# Fitting a nanobody to a lasso peptide B2 protein

A leucine on one strand of the lasso peptide biosynthesis B2 protein from a Xanthomonadales bacterium lay where the starting nanobody's framework, CDR2 and CDR3 all converged. Every structure here was computed, and each change in binding is a model's assessment of the predicted interface, not a measurement.

Target sequence: MNWHEKLLALLLLPKARNHIVLINKELESKPYDELLNNTYNHPIKKQSLESIVKAYFWASRLLEKGSCLPRSIALFQHLRAVGYEVEHKFGVNKNDSKLAAHAWVEYNGNPLNESADLRKKFTVMD

Starting nanobody: QVQLQESGGGLVQAGGSLRLSCAASEHTGRIYAVGWFRQAPGKEREFVAAILLIIGSTYYADSVKGRFTISRDNAKRTQYLQMSSLKPEDTAVYYCAATSNPNDLALYENATYWGQGTQVTVSS

Backbone model:
């Protein structure tokens, strides 16, 4: 990520943080499918994918670790609003004593800012 | 505060069936996942079944797949575990669990709420 993209990510950071907080609150009362279909009102279409992704992951670290669901929904809404064709994914990993879940965003089939072994660890749910 | 209360445990012969129920004592806001765990004496607690309420999907441990069915009545805030074709190795204390934490979508030892447990004993 180049320097101009890092600067844009820093400028987006407060908005990304507020967006994640809003989605976290909306998860208390709104269905998951409704949140994925909600329109995010953003007038600027010329934002770099890398800058948006970085802003949301930085904002999520400022709030709380493990905040994958509200982060991924907010990121999905923002990317879709500025014209990227993205998918929201939900996956499950289980073993003998545990069940874990993770939520993320994909662009052109590629998980955005996720570990390289994501698809090995989680089975994608539709 | 949510209190989870299990019921329906007991003694049953191998091959028999039981239905466990778990009811929440009061409304607590959004629940993201519900499920069942079990612990036999001298063993670690293990996952049995769960519903990820966000997407409505169900999941089962391999040892119970095809024999156990989890379901939920959202209006009653009650989940059920229908256990069929019971085996002596299913003998355990069964725990109901739920999470209200959107940062923890999974049911494991850090679930937000746990029930007190109900004994299931399967005789041969």
């Amino acid at each position: 990520m180049n320097w101009h993209e890092k600067l844009l990510a820093l400028l987006l950071l407060p908005k990304a943080r507020n967006h994640i907080v809003l989605i976290n609150k909306e998860l208390e009362s709104k269905p998951y499918d409704e949140l994925l279909n909600n329109t995010y009102n953003h007038p600027i279409k010329k934002q770099s994918l890398e800058s948006i992704v970085k802003a949301y992951f930085w904002a999520s670290r400022l709030l709380e670790k493990g905040s994958c669901l509200p982060r991924s929904i907010a990121l999905f809404q923002h990317l879709r609003a500025v014209g990227y064709e993205v998918e929201h994914k939900f996956g499950v990993n289980k073993n003998d004593s545990k069940l874990a879940a993770h939520a993320w965003v994909e662009y052109n089939g590629n998980p955005l800012n996720e570990s390289a072994d994501l698809r090995k660890k989680f089975t994608v749910m539709d | 505060q949510v209190q989870l209360q299990e019921s329906g445990g007991g003694l049953v012969q191998a091959g028999g069936s039981l239905r466990l129920s778990c009811a929440a004592s009061e409304h607590t806001g959004r629940i993201y996942a519900v499920g069942w765990f079990r612990q036999a004496p001298g063993k670690e607690r293990e996952f049995v079944a769960a519903i990820l309420l966000i997407i409505g999907s169900t999941y089962y441990a391999d040892s119970v797949k095809g024999r156990f069915t989890i379901s939920r009545d959202n209006a009653k805030r009650t989940q059920y575990l229908q256990m069929s074709s019971l085996k002596p190795e299913d003998t355990a204390v069964y725990y109901c669990a739920a999470t209200s934490n959107p940062n923890d979508l999974a049911l494991y030892e850090n679930a937000t709420y746990w029930g007190q447990g109900t004994q299931v004993t399967v005789s041969s």

Numbering runs sequentially along each chain, without an antibody scheme. That leucine, target Leu99, met the side chains of binder Phe47, Leu52 and Tyr59 and formed a backbone hydrogen bond with binder Leu107. Nearby, the target's Tyr32, Leu69 and Phe90 made a hydrophobic patch, while its Leu27 and Glu28 faced CDR1. Each variant was built on and compared with the best design so far, called the template.

## The hydrophobic patch and its borders

Arg30Gly/Leu52Tyr/Ile55Ser/Leu107Lys, spread over all three CDRs, was predicted to bind worse. Binder Arg30 had hydrogen-bonded to the backbone of target Leu27, Leu52 and Ile55 had covered target Phe90, and Leu107 had paired with the Leu99 strand. No reliable pose emerged. Stripping two side chains back while making two others more polar plausibly cost contact, but no single replacement could be blamed.

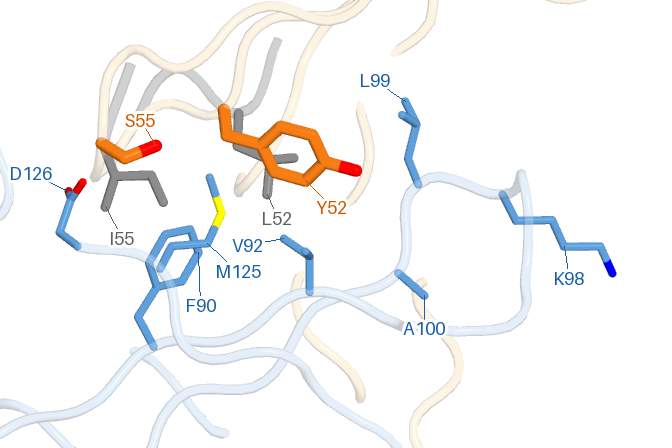
Leu52Tyr and Ile55Ser near target Phe90, Val92 and Leu99, with old side chains in gray, new ones in orange and target residues in blue. These views use one predicted model apiece and draw its polar contacts as dashes; the description keeps to bonds found in a majority of the models.

Leu105Phe, in CDR3, left predicted binding essentially unchanged. The ring met the same target residues as the leucine, Leu69, Phe90 and Ala101, while binder Arg30 lost its packing against target Leu27. The patch apparently accepted either hydrophobic side chain, and the template kept leucine.

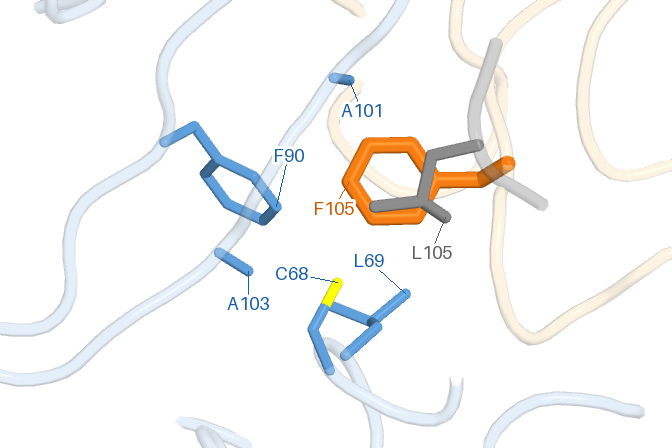
Leu105Phe beside target Leu69, Phe90 and Ala101.

Arg30Tyr/Tyr59Phe/Tyr108Leu/Glu109Gln, again spanning the three CDRs, came out about level in the prediction and was not retained. It altered the binder's contacts with target Leu27 and Glu28 (position 30), with Val92, Leu99 and Met125 (59), and with Lys98 (108 and, faintly, 109). Its pose was too uncertain to show what took their place.

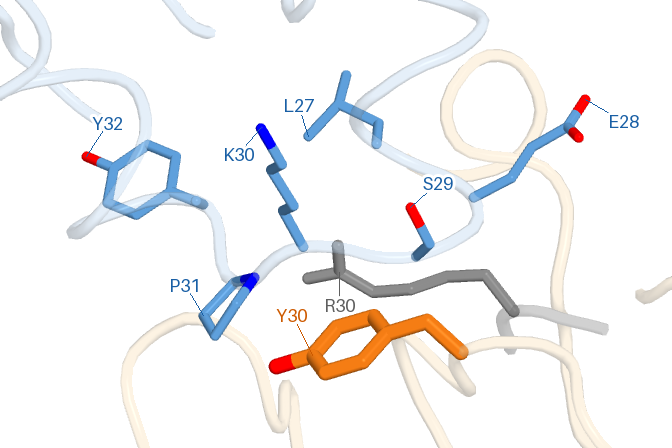
Arg30Tyr near target Leu27, Glu28 and Lys30.

## CDR1, CDR3 and the two ends of the site

Arg30Lys/Tyr32Phe/Ala106Ser/Tyr108Gly outperformed the template by a wide margin in silico and succeeded it. In CDR1, the new lysine stayed against target Glu28, and its hydrogen bond went to the backbone of target Lys30 where the arginine's had gone to Leu27. Binder Phe32 lay on target Leu27, whereas the tyrosine had lain on Leu69. In CDR3, Ser106 and Gly108 only grazed the target, giving up packing on its Ala100 and Lys98.

Elsewhere, binder Pro102 reached target Leu27, and framework Phe47 gained packing on target Lys94 and a backbone hydrogen bond with Asp96. Removing the bulky Tyr108 may have let the framework settle closer, though the four replacements shared the credit.

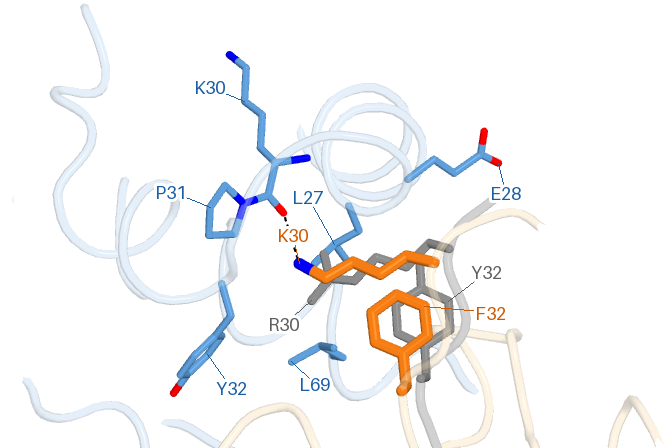
Arg30Lys and Tyr32Phe near target Leu27, Glu28, Lys30 and Leu69.

Predicted binding was reduced by Phe32Arg in CDR1. The arginine still lay against target Leu27 and added a hydrogen bond to its backbone, but binder Lys30 lost its bond to the backbone of target Lys30. Two nearby positive side chains may have competed for this stretch, making the new bond a poor trade.

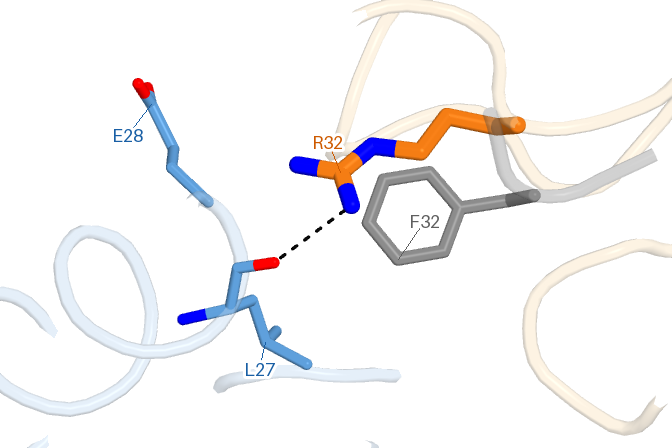
Phe32Arg beside target Leu27 and Glu28.

Leu52Gln/Ile54Leu/Tyr59Arg/Asn103Met came out far behind in the prediction, with no dependable pose. In CDR2, Leu52 had only brushed the target, Ile54 had rested on its Tyr32, and Tyr59 had covered its Val92, Leu99 and Met125. In CDR3, Asn103 had hydrogen-bonded to target Asn24. Putting a charge against hydrophobic residues and removing a hydrogen-bonding amide were both plausible costs.

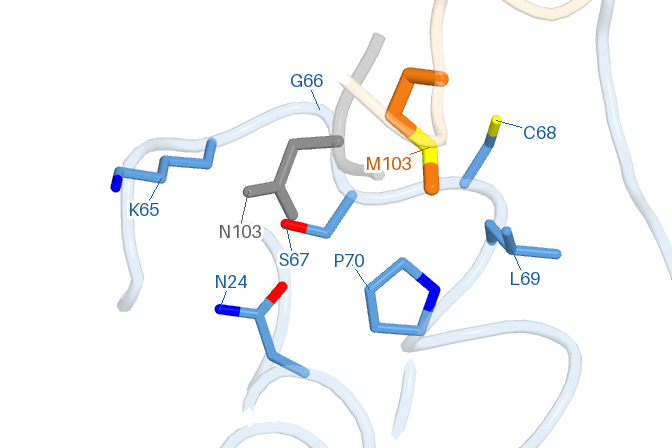
Asn103Met near target Asn24, Lys65 and Ser67, with the variant laid onto the template's pose.

## Around the Leu99 strand

Gly108Thr, in CDR3, underperformed in silico. The threonine packed against target Lys98, which glycine had hardly reached. Binder Leu52 and Ser106 also gained contacts with target Ala101, and Ser106 with Ala100. These additions did not explain the decline, but the loop may have needed backbone angles that glycine adopts most easily.

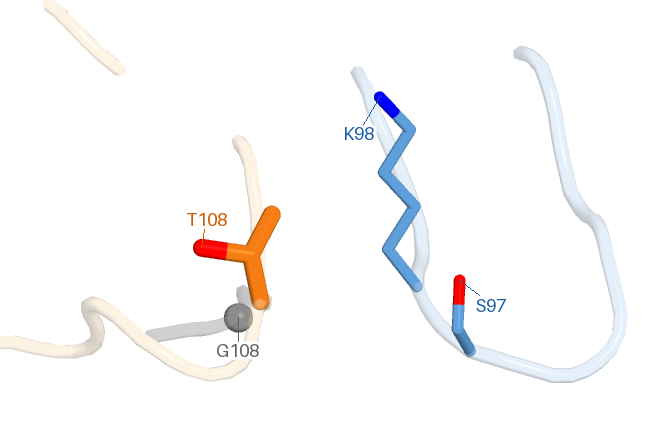
Gly108Thr beside target Ser97 and Lys98.

Gly108Ile was predicted to bind much worse. The pose shifted, leaving the isoleucine skimming target Ala100, Ala101 and His102. Binder Phe47 lost its contacts with target Lys94 and Asp96, and binder Lys30 its bond to target Lys30. Threonine and isoleucine both branch next to the backbone, and the larger did more harm, suggesting limited room or flexibility here.

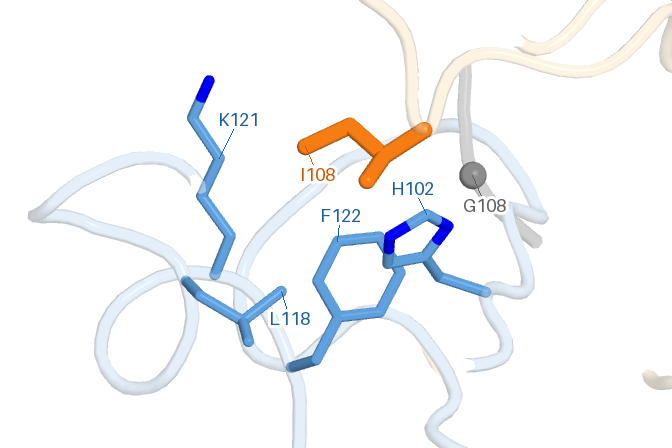
Gly108Ile near target His102, Leu118 and Phe122, with the old binder laid onto the new pose.

With Ala33Leu in CDR1, predicted binding was improved, and the variant became the template. Alanine had made no consistent contact, but the longer leucine reached target Leu99, probably burying more of it. Binder Ala50 also met Leu99, Asn103 met target Pro70, and Leu105 formed a backbone hydrogen bond with target Ala101. These gains evidently outweighed the loss of binder Asp62's salt bridge to target Lys94 and of packing by Ile55 on target Met125 and Leu105 on target Phe90.

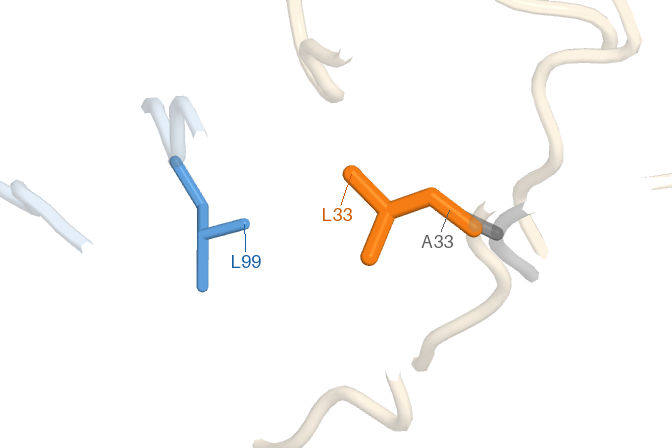
Ala33Leu beside target Leu99.

## CDR2 and the neighbouring loops

Ser57Met, in CDR2, came out behind in the prediction. Both residues touched target Met125, so the longer side chain found no new partner. The contacts offered no clear cause, although a flexible methionine may have cost more to hold in place than it returned.

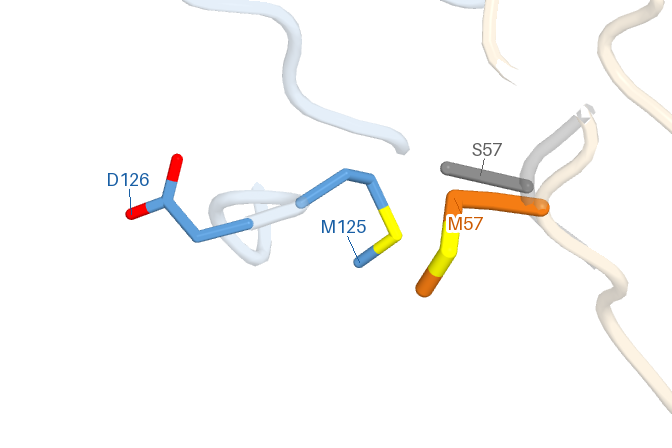
Ser57Met near target Met125 and Asp126.

Lys30Leu/Leu33Trp/Leu52Ile/Ser106Pro, touching all three CDRs, fell far short of the template in silico and could not be placed with confidence. Leucine could not reproduce binder Lys30's side-chain bonds to the backbone of target Leu27 and Lys30. Tryptophan may have crowded target Leu99, isoleucine changed the shape facing target Phe90, and proline constrained the backbone beside target Ala100. Their separate effects remained unknown.

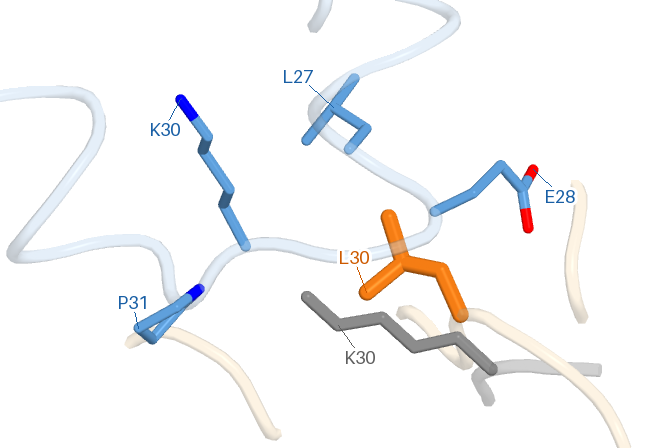
Lys30Leu near target Leu27, Glu28 and Lys30, with the variant laid onto the template's pose.

Predicted binding dropped sharply with Ala50Ile/Ile54Met/Ile55Trp/Asn103Thr, which also lacked a trustworthy pose. The CDR2 replacements enlarged or lengthened residues already fitted against target Leu99, Tyr32 and Phe90, perhaps overfilling that surface. In CDR3, Asn103 had hydrogen-bonded to target Asn24, Gly66 and Ser67, a network the shorter threonine was unlikely to preserve.

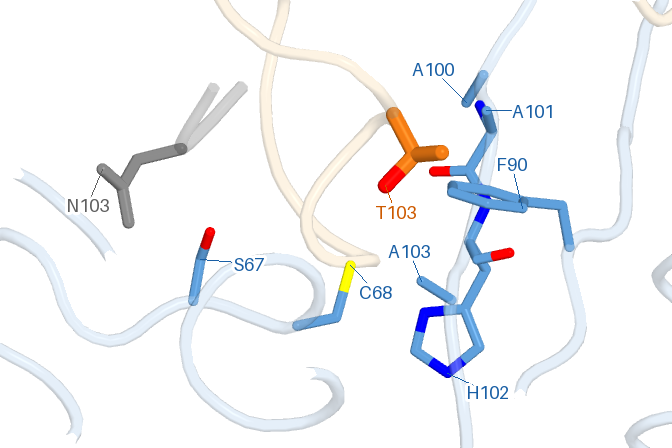
Asn103Thr near target Ser67, Cys68 and Ala101, with the variant laid onto the template's pose.

## Behind and within the contact surface

Val34Thr, in CDR1, was predicted to bind better and was carried forward as the template. Neither residue held a steady contact with the target, and the only gain was framework Phe37 meeting target Ser97. Swapping a methyl for a hydroxyl may have adjusted the nanobody's own packing, but the contacts left the benefit largely unexplained.

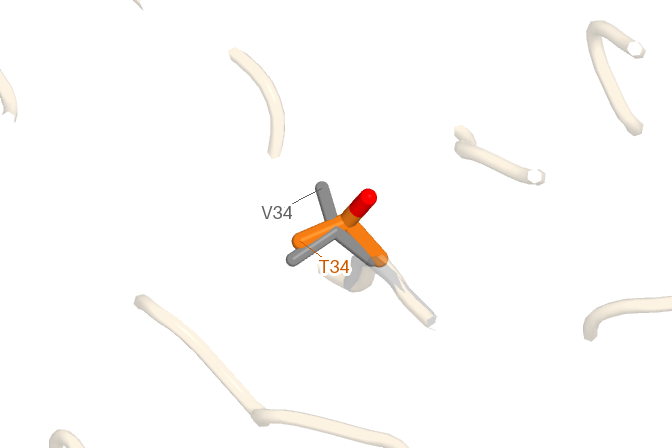
Val34Thr, with no target residue close enough to be drawn.

Thr58Ser/Pro102Thr/Leu105Val/Ser106Tyr, in CDR2 and CDR3, underperformed badly in silico. Position 58 remained marginal, but the pose moved. Binder Thr102 settled on target Leu69, Val105 lost leucine's hold on target Leu69 and Ala101, and Tyr106 met target Phe122 where serine had met Ala100. Despite new packing on target Leu99 and Ala100, the hydrogen bonds from binder Lys30 to target Lys30 and from Phe47 to target Asp96 disappeared. The reshaped CDR3 seemed to have unseated both ends of the interface.

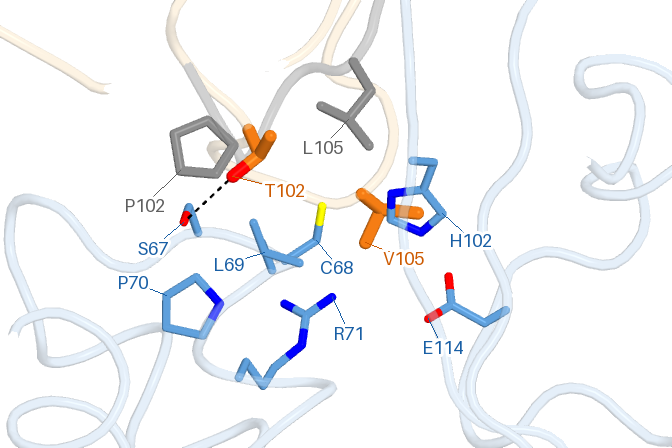
Pro102Thr and Leu105Val near target Ser67, Leu69 and His102, with the old binder laid onto the new pose.

Thr99Val, in the binder's CDR3, made no appreciable difference to predicted binding, so threonine stayed. Neither of these similarly shaped residues engaged the target consistently. Gains at target Ala101 and Lys94 appeared to offset lost packing on its Ser97, Leu99 and Ala100.

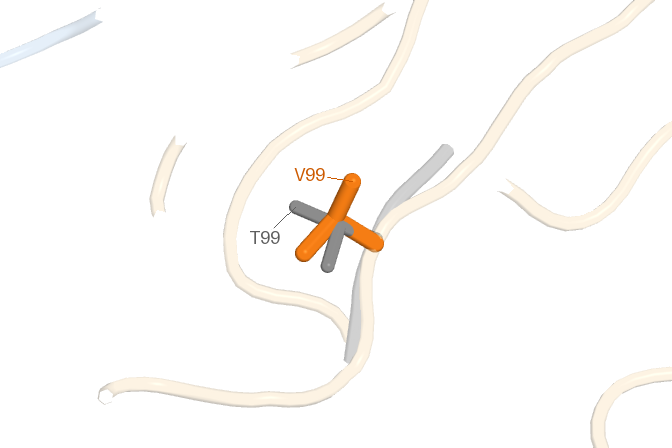
Thr99Val, which has no target residue near enough to be shown.

Leu33Ala/Leu52Ile/Ile54Val/Glu109Val came out well behind in the prediction. In CDR1, Ala33 no longer reached target Leu99. In CDR2, Ile52 kept target Phe90 but lost Met125, and Val54 kept target Tyr32 but lost Leu69 and Phe90. In CDR3, Val109 gave up the salt bridge to target Lys98. Gains elsewhere, including binder Asp62's salt bridge to target Lys94, apparently could not compensate for thinner hydrophobic cover and the missing charge.

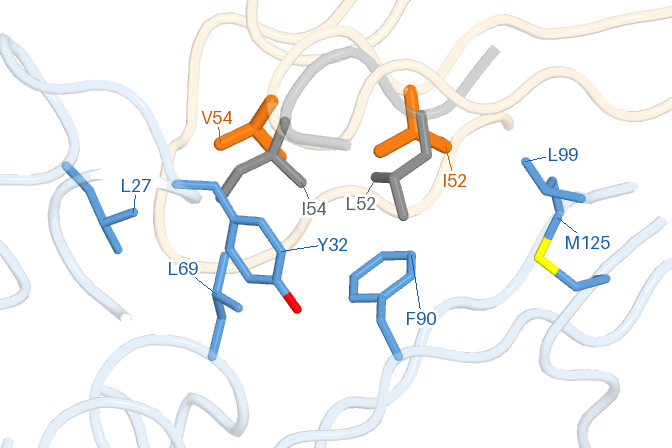
Ile54Val and Leu52Ile near target Tyr32, Leu69, Phe90 and Met125.

Leu52Tyr/Ile54Asp/Ile55Ala/Pro102Glu was predicted to bind far worse, and its pose was unresolved. The three original CDR2 residues had together covered target Tyr32, Leu69, Phe90 and Met125, while Pro102 in CDR3 had lightly touched the surface around target Glu28 and Leu69. Aspartate is costly to bury, alanine offers little cover, and glutamate may have been repelled by Glu28, although none was tested alone.

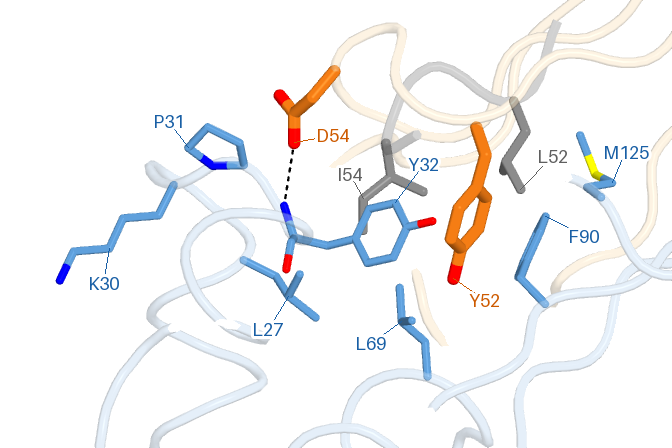
Leu52Tyr and Ile54Asp near target Tyr32, Leu69 and Phe90.

## What the target asked of a binder

The best design carried Arg30Lys/Tyr32Phe/Ala33Leu/Val34Thr/Ala106Ser/Tyr108Gly. It was predicted to bind far better than the starting nanobody, with a confidently modelled interface.

Final nanobody: QVQLQESGGGLVQAGGSLRLSCAASEHTGKIFLTGWFRQAPGKEREFVAAILLIIGSTYYADSVKGRFTISRDNAKRTQYLQMSSLKPEDTAVYYCAATSNPNDLSLGENATYWGQGTQVTVSS

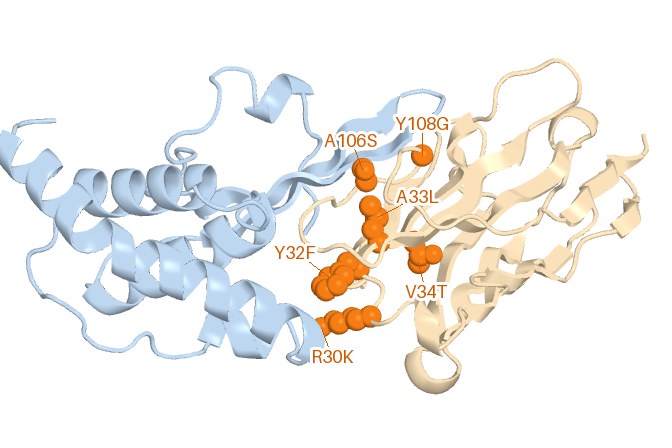
The whole final complex, with the target in pale blue, the binder in pale orange and the side chains that differ from the start as orange spheres.

The predictions favored close hydrophobic cover of target Leu99 by binder Leu33, Phe47 and Ala50, and of the Tyr32, Leu69 and Phe90 patch by binder Leu52, Ile54, Ile55 and Leu105. Phenylalanine was tolerated at 105, and at binder position 32 it suited target Leu27 better than arginine did.

Polar contacts framed that core. Binder Lys30 bonded to the backbone of target Leu27 and Lys30, Asn103 to target Asn24 and Ser67, and Glu109 paired with target Lys98. Backbone hydrogen bonds joined binder Phe47, Leu105 and Leu107 to target Asp96, Ala101 and Leu99. Support for most of these side chains came from the modelled contacts and combined replacements, whereas single replacements directly favored Phe32, Leu33, Thr34, Ser57 and Gly108 in the binder.

The predictions argued against branched side chains at binder position 108, methionine at 57, and combinations that shrank, overfilled or added charge to the hydrophobic face of CDR2. Extra contacts alone were not enough, and the favored designs kept both ends of the site engaged while covering Leu99 between them.